Biochemist: The target is the bacterial large ribosomal subunit protein uL22, and the binder is a nanobody. Residues are numbered sequentially along each chain.
Target sequence: MTATAALRHLRMSPRKLRPLCNEVRGKKVGDAVSFLMACRRKAAVPLLKLVRSAVANADRKGGVDVDNLYIRELLCDQGVTMKRWLTRAKGSASPILKRSSHLKVVLDEFTQ
Starting nanobody: QVQLQESGGGLVQAGGSLRLSCAASEHTFNILSVGWFRQAPGKEREFVAAIKLFFDKTYYADSVKGRFTISRDNAKRTQYLQMSSLKPEDTAVYYCAAQTVFSRVRNPEGYDYWGQGTQVTVSS

A model of the two together, with the target as the first chain:
């Protein structure tokens, strides 16, 4: 049995998210949550939310115990990039890029 | 270091209700689960109920399922065990406990911190 969740249009760069995705991909859900909750990086917050949503979806489907779930897939795709302009003295402007991301997690059961 | 304090125990007649409280004093630890265990004189400590806080997932022993409800108040850092339809067999010292790393909630060895216990006595 598998369960999924997605977070689209997250206002955070993939550069901040992918290192944490790489750390937790393949982990048991409990170990991933423990790691992310101990992590001081802002990128841990949306990942925790994503995992919580996927566990809730798994629970609705089959009532599986969280202790039996692991992160089979965790994808971080680049979303829309927006330009903003910083106004400078004498009328000049400098561009600022605002990146976004799409996250998807797939949970699966493991057997002992 | 986390300190846990139970309250709400006492004497109640069979069929009555009590609400136990478990308050955590430490705000710097990430408590992941809270469990309730009980121990009657001359018996082994047994699992009663637990909650995995992050997932809001509750667990109950078969002997209390449908009669006891675990809940929480995150603002007060307090967990509650609402006990209804109490029986003389529920008489015991009730302990709350906390996990700081996820593990099986029914195993007392998976809990890092324990309270002092509160007596619940159910008379017939």
Structures and outcomes alike are computed, not measured: each change in binding reflects how a structure prediction model scores that variant's interface. The starting nanobody is the first working design. What does F54P do, in CDR2?

Structural biologist: F54 packs on target residues V33, M37, L48 and R52, and its backbone hydrogen-bonds to R52. The change is predicted to be strongly deleterious, so the working design stays as it is. The model no longer places P54 with any confidence. Proline has no aromatic ring to fill that largely nonpolar site, which probably accounts for much of the loss.

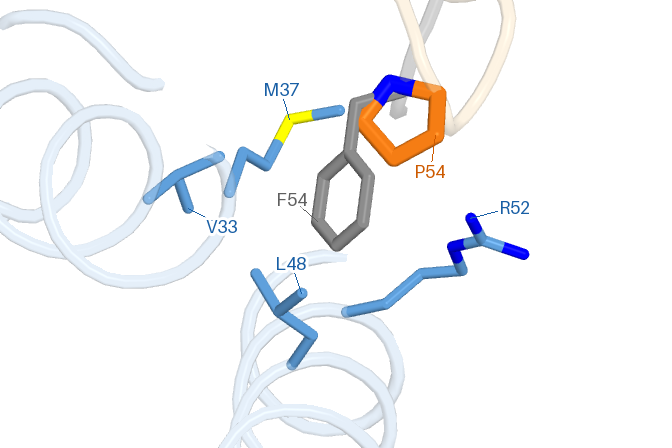
Close-up of F54P laid onto the earlier design's pose, with the old side chain gray, the new one orange and target residues V33, M37, L48 and R52 blue. Here and below, any dashes link polar atoms that lie close in one sampled model; the description keeps to bonds found in a majority of the models.

Biochemist: Next is K52R + Y59K, also in CDR2. The first keeps a positive charge; the second introduces one.

Structural biologist: K52 forms a salt bridge with the target's D67, while Y59 only grazes D65. Predicted binding is far weaker, and neither change is kept. The model gives no reliable placement for R52 or K59. Arginine could in principle still pair with D67, so keeping the charge at 52 is evidently not enough. Losing the tyrosine ring may matter, but the pair can't be separated here.

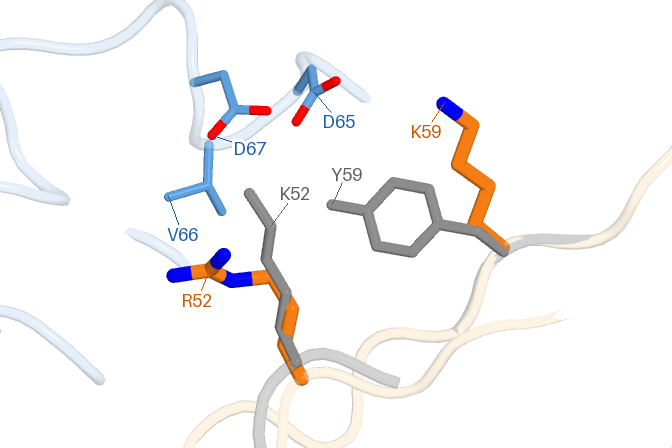
Close-up of K52R + Y59K laid onto the earlier design's pose, with target residues D65, V66 and D67.

Biochemist: What about F54E? An acid there would sit near the target's R52.

Structural biologist: The phenylalanine it replaces touches that arginine, but also V33, M37 and L48. F54E is predicted to weaken binding greatly, and F54 stays. The new side chain has no dependable modelled position. A likely reason is that a charged group is poorly suited to the nonpolar residues around it, and the nearby arginine doesn't appear to make up for that.

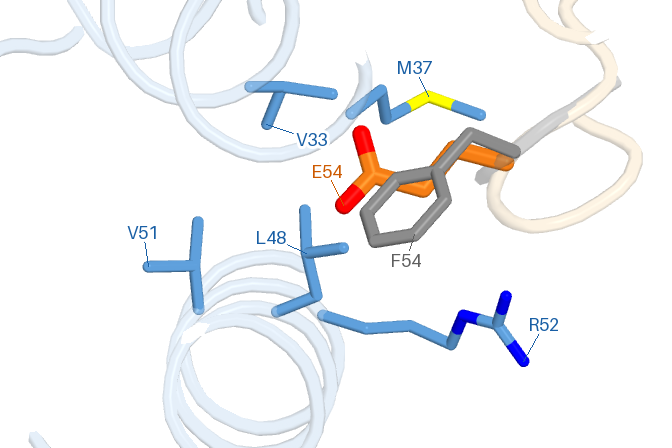
Close-up of F54E laid onto the earlier design's pose, with target residues V33, M37, L48, V51 and R52.

Biochemist: The next candidate is F55M + Y59L, which swaps two aromatic residues for aliphatic ones.

Structural biologist: F55 is the neighbor of F54 in CDR2 and packs on the target's V29, V33, R52, V55 and V66. Y59 has only its slight contact with D65. Together the changes are predicted to be very harmful, and the working design is unchanged. The interface can't be modelled with confidence. Both replacements are hydrophobic, so greasiness alone doesn't rescue the pair; the loss of two aromatic rings is a plausible cause, without showing which counts more.

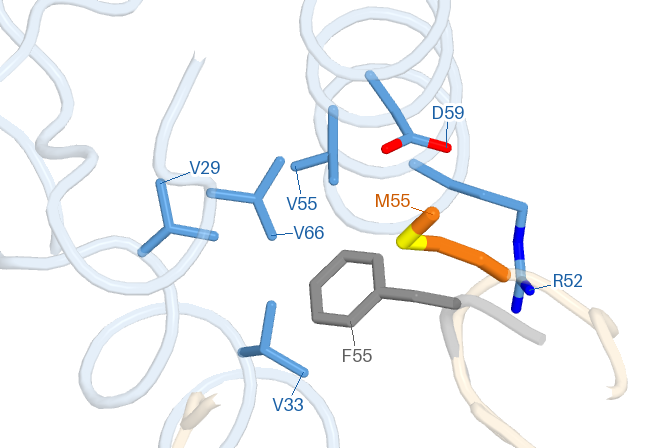
Close-up of F55M, with target residues V29, V33, R52, V55, D59 and V66.

Biochemist: Now K52S + F55L, which removes the lysine's charge and trims the phenylalanine.

Structural biologist: That puts at stake the salt bridge to D67 and the packing of F55 across the target's valines. Yet the pair is predicted to be roughly neutral, and it isn't carried forward. S52 has no lasting contact with the target, and L55 moves to V55, A56 and D59 as the whole pose shifts. F102, in CDR3, picks up packing on V29, V55 and V66, though R104 loses its hydrogen bond to N68. The extra contact from F102 may offset what is lost.

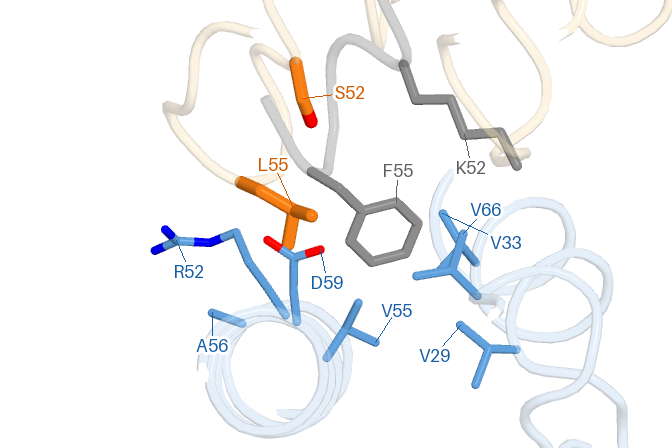
Close-up of K52S + F55L, with target residues V29, V33, R52, V55, A56, D59 and V66.

Biochemist: Does F54M + Y59G fare any differently? Methionine is at least hydrophobic.

Structural biologist: F54 still has its packing on V33, M37, L48 and R52 to lose, and Y59 its light touch on D65. The pair is predicted to bind much more weakly, so both original residues remain. Neither new residue gets a trustworthy position. Methionine lacks the aromatic ring and glycine has no side chain at all; either could contribute, and this candidate can't divide the blame.

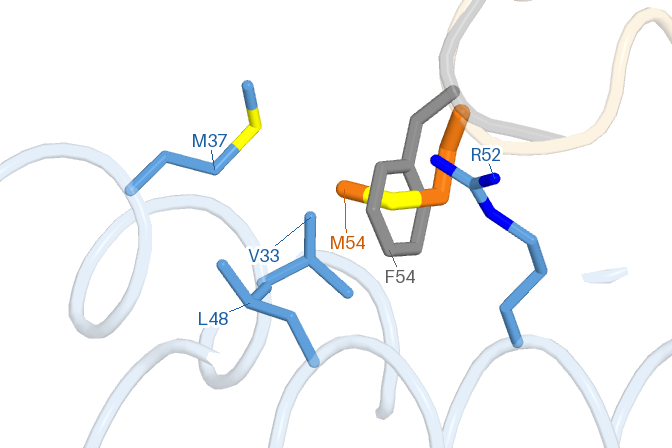
Close-up of F54M laid onto the earlier design's pose, with target residues V33, M37, L48 and R52.

Biochemist: Here is position 59 on its own: Y59H.

Structural biologist: In the working design, Y59 makes only that faint contact with D65. Even so, the single change is predicted to be severely harmful, and Y59 is retained. The model loses confidence in the pose. The earlier contacts don't explain so large an effect. Histidine is smaller and lacks tyrosine's phenol group, which may matter, but that is only an inference.

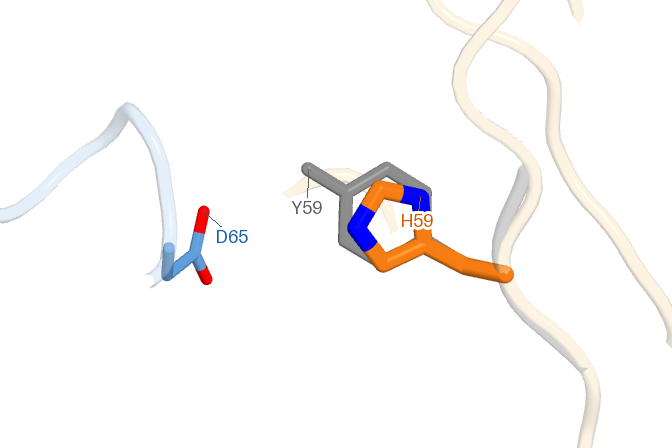
Close-up of Y59H laid onto the earlier design's pose, with target residue D65.

Biochemist: L32A + F54T reaches into CDR1 as well. What is at risk?

Structural biologist: L32 packs on the target's M37, which F54 also touches. Predicted binding drops sharply, and the candidate is set aside. No convincing placement emerges for A32 or T54. Both replacements are smaller, so reduced nonpolar contact around M37 is a reasonable explanation, though the two effects remain entangled.

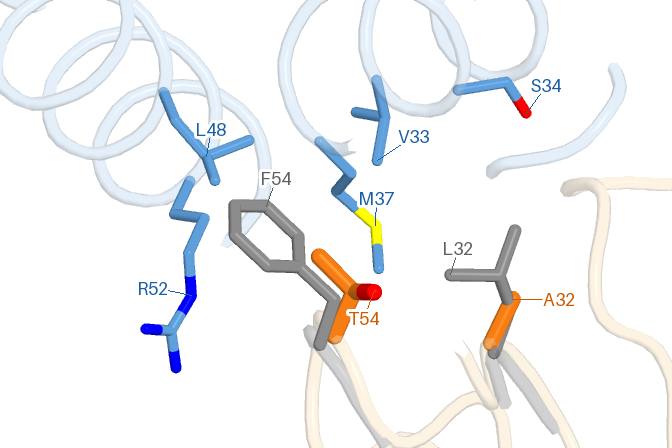
Close-up of L32A + F54T, with target residues V33, S34, M37, L48 and R52.

Biochemist: A broader candidate: K52Y + K57I in CDR2, with F102Y + R104S in CDR3.

Structural biologist: This gives up three salt bridges: K52 with D67, K57 with D59, and R104 with D65. R104 also packs on D67 and hydrogen-bonds to N68, while F102 packs on G30 and V33. The set is predicted to strengthen binding, and all four changes enter the working design. Y52 now packs on V66, I57 on D59 and V66, and Y102 on G30; S104 makes only slight contact with D67. Elsewhere, the side chain of Y59 hydrogen-bonds to the backbone of V66, and R106 forms a salt bridge with D65. New nonpolar contact around V66 may help, but no single change can claim the gain.

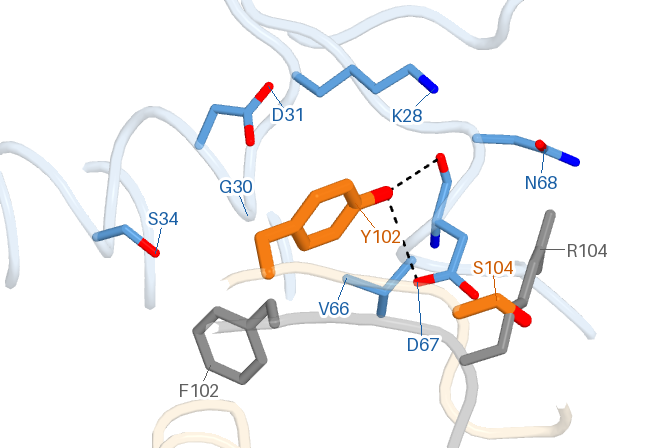
Close-up of F102Y + R104S, with target residues K28, G30, D31, S34, V66, D67 and N68.

Biochemist: On top of that, S103G + N107V in CDR3.

Structural biologist: S103 just reaches D67, and N107 has no steady contact with the target. The pair is predicted to be beneficial, and both changes are kept. G103 still just reaches D67, and V107 remains without a steady contact. The visible gain is at Y59, whose side chain now also hydrogen-bonds to the backbone of V64. An indirect effect on the loop is possible, but the direct contacts don't establish one.

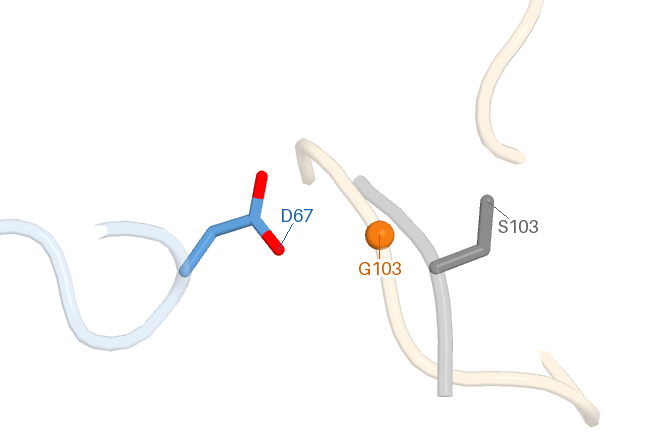
Close-up of S103G, with target residue D67.

Biochemist: V101Y puts a large aromatic residue in CDR3. Does it find a partner?

Structural biologist: V101 has no steady target contact to begin with. The change is predicted to weaken binding, so V101 stays. Y101 finds no steady contact either. The contacts leave the result unexplained; the added bulk might disturb the loop, but that is speculative.

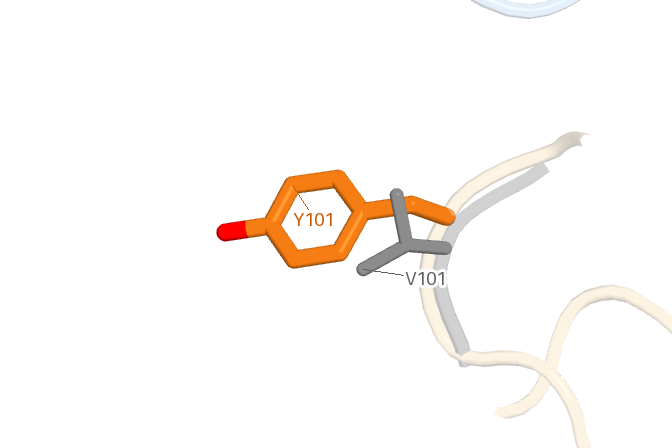
Close-up of V101Y, with no target residue near enough to be drawn.

Biochemist: Then comes F54W + F55Q + G103R + S104Y, two changes in each of CDR2 and CDR3.

Structural biologist: F54 keeps its familiar contacts, and F55 packs on V33, R52, V55 and V66. G103 brushes D67, while the backbone of S104 hydrogen-bonds to it. The combination is predicted to be highly deleterious, and none of it is adopted. W54 shifts its packing to V29, V33, V55 and V66 but keeps the backbone hydrogen bond to R52. Q55 hydrogen-bonds to R52 and packs on R52 and V55, R103 has no steady contact, and Y104 packs on D67. Y52 and Y102 gain hydrogen bonds to D67, but Y59 loses its bond to V64's backbone and Y102 its packing on V33. A polar glutamine among valines may be part of the problem; the four effects can't be separated.

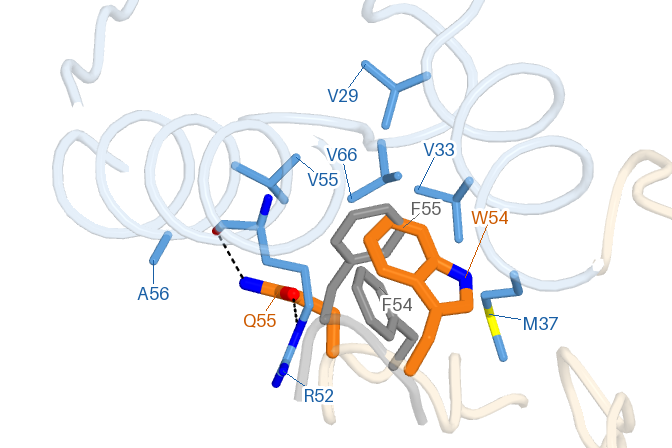
Close-up of F54W + F55Q, with target residues V29, V33, M37, R52, V55, A56 and V66.

Biochemist: How about Y52M + F55A?

Structural biologist: Y52 packs on V66, and its side chain hydrogen-bonds to the backbone of D67. F55 still covers V33, R52, V55 and V66. Predicted binding is much weaker, and both aromatic residues stay. The model can't settle either replacement. Alanine offers far less surface than phenylalanine, and methionine can't replace tyrosine's hydrogen bond; either loss could contribute.

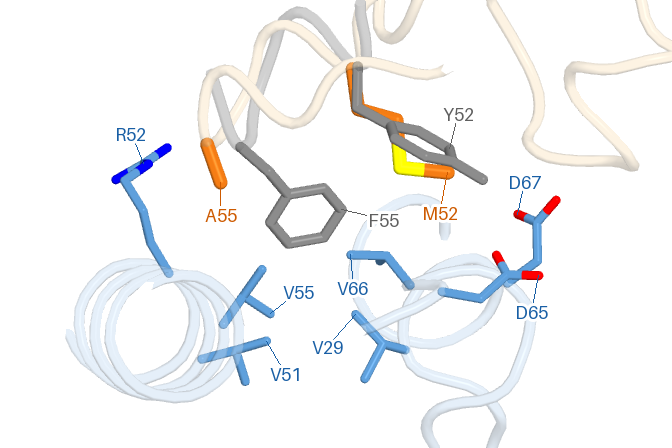
Close-up of Y52M + F55A, with target residues V29, V51, R52, V55, D65, V66 and D67.

Biochemist: And D56E + Y59S, again in CDR2?

Structural biologist: D56 comes only marginally close to the target's R52, whereas the side chain of Y59 hydrogen-bonds to the backbones of V64 and V66. The pair is predicted to bind more weakly, and it is not taken up. E56 does form a salt bridge with R52, Y52 gains a hydrogen bond and packing at D67, and V105 gains a backbone hydrogen bond there. But S59 has no steady contact, and the salt bridge between R106 and D65 disappears. Serine is probably too small to replace tyrosine's contacts, though D56E isn't tested alone.

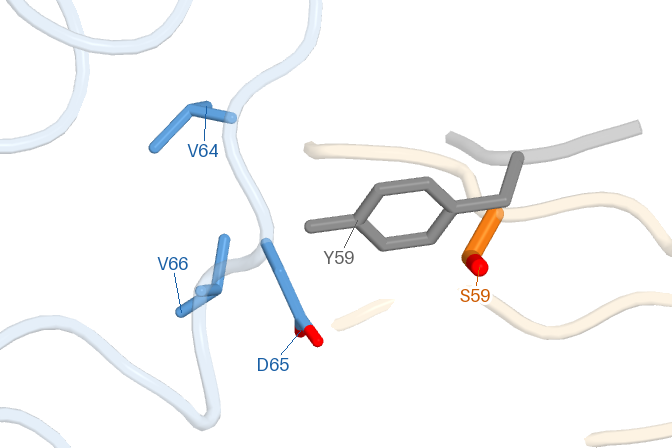
Close-up of Y59S, with target residues V64, D65 and V66.

Biochemist: L32V is a small trim in CDR1. Does it matter?

Structural biologist: In the current pose, L32 has only a minor contact with S34 on the target. The change is predicted to be helpful, and V32 joins the working design. V32 makes no steady contact at all, so the contacts don't explain the gain. A better fit within the nanobody is conceivable, but nothing here shows it.

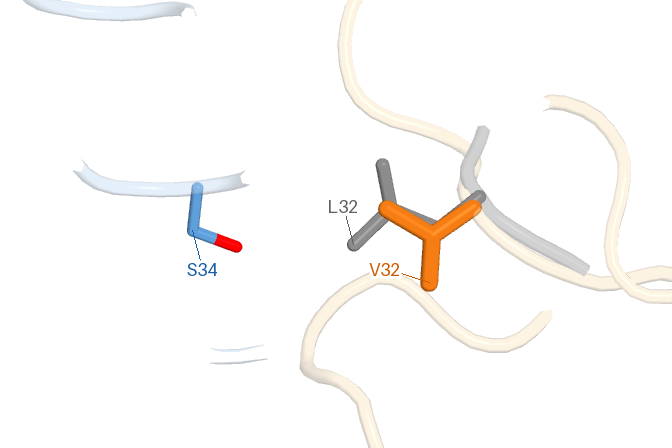
Close-up of L32V, with target residue S34.

Biochemist: Now Y52V + F54K + Y59R + S104Y.

Structural biologist: Y52 packs on V66, and F54 on V33, M37, L48 and R52. Y59 packs on D65 and hydrogen-bonds to the backbones of V64 and V66, while S104 offers its backbone bond to D67. The set is predicted to weaken binding drastically, and the working design stands. None of the four new residues has a credible modelled position. F54K puts a positive charge near the target's own R52, a likely penalty, but three other changes accompany it.

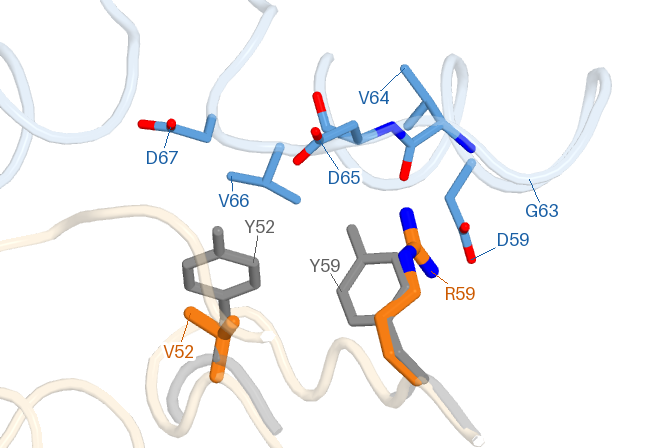
Close-up of Y52V + Y59R laid onto the earlier design's pose, with target residues D59, G63, V64, D65, V66 and D67.

Biochemist: So which design is best overall?

Structural biologist: The one completed by L32V. It also carries K52Y, K57I, F102Y, R104S, S103G and N107V, and its predicted binding is far stronger than that of the starting nanobody.
Best design: QVQLQESGGGLVQAGGSLRLSCAASEHTFNIVSVGWFRQAPGKEREFVAAIYLFFDITYYADSVKGRFTISRDNAKRTQYLQMSSLKPEDTAVYYCAAQTVYGSVRVPEGYDYWGQGTQVTVSS

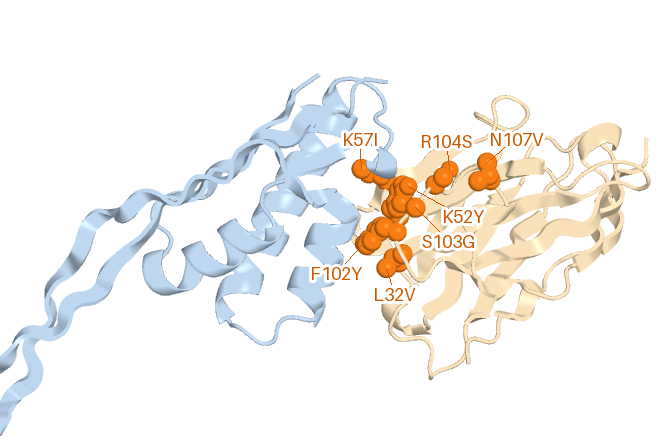
The whole final complex, with the target pale blue, the nanobody pale orange and the side chains that differ from the start shown as orange spheres.

Biochemist: What does this target want from a binder?

Structural biologist: The predictions favor an aromatic CDR2 surface. Position 54 carries phenylalanine against V33, M37, L48 and R52; proline and glutamate are each predicted to be very harmful there alone, and every combination that alters F54 also fares badly. Position 55 favors a broad hydrophobic residue against V29, V33, R52, V55 and V66. Phenylalanine is the safest choice, though leucine is tolerated alongside K52S.

Biochemist: And around V64 to D67?

Structural biologist: Keep tyrosine at 59, where its side chain reaches the backbones of V64 and V66. Histidine alone is predicted to be severely harmful, and no combination that replaces Y59 improves on the working design. Y52 and I57 suit V66, although they arrive together with other changes. In CDR3, Y102 packs on G30 and V33, the backbone of S104 bonds to D67, and R106 pairs with D65. That last pairing suggests a use for positive charge near the target's acids, but the loss of three other salt bridges in a candidate predicted to bind better shows that more charge isn't automatically better.

Biochemist: What should be avoided?

Structural biologist: Avoid charged or small residues at 54, and be wary of polar or very small ones at 55. Be cautious with positive charge near the target's R52, since the framework's R72 already sits close to it. Added bulk at 101 is also predicted to be harmful. Finally, leave room for surprises: L32V and S103G + N107V are predicted to help without direct contacts that explain why.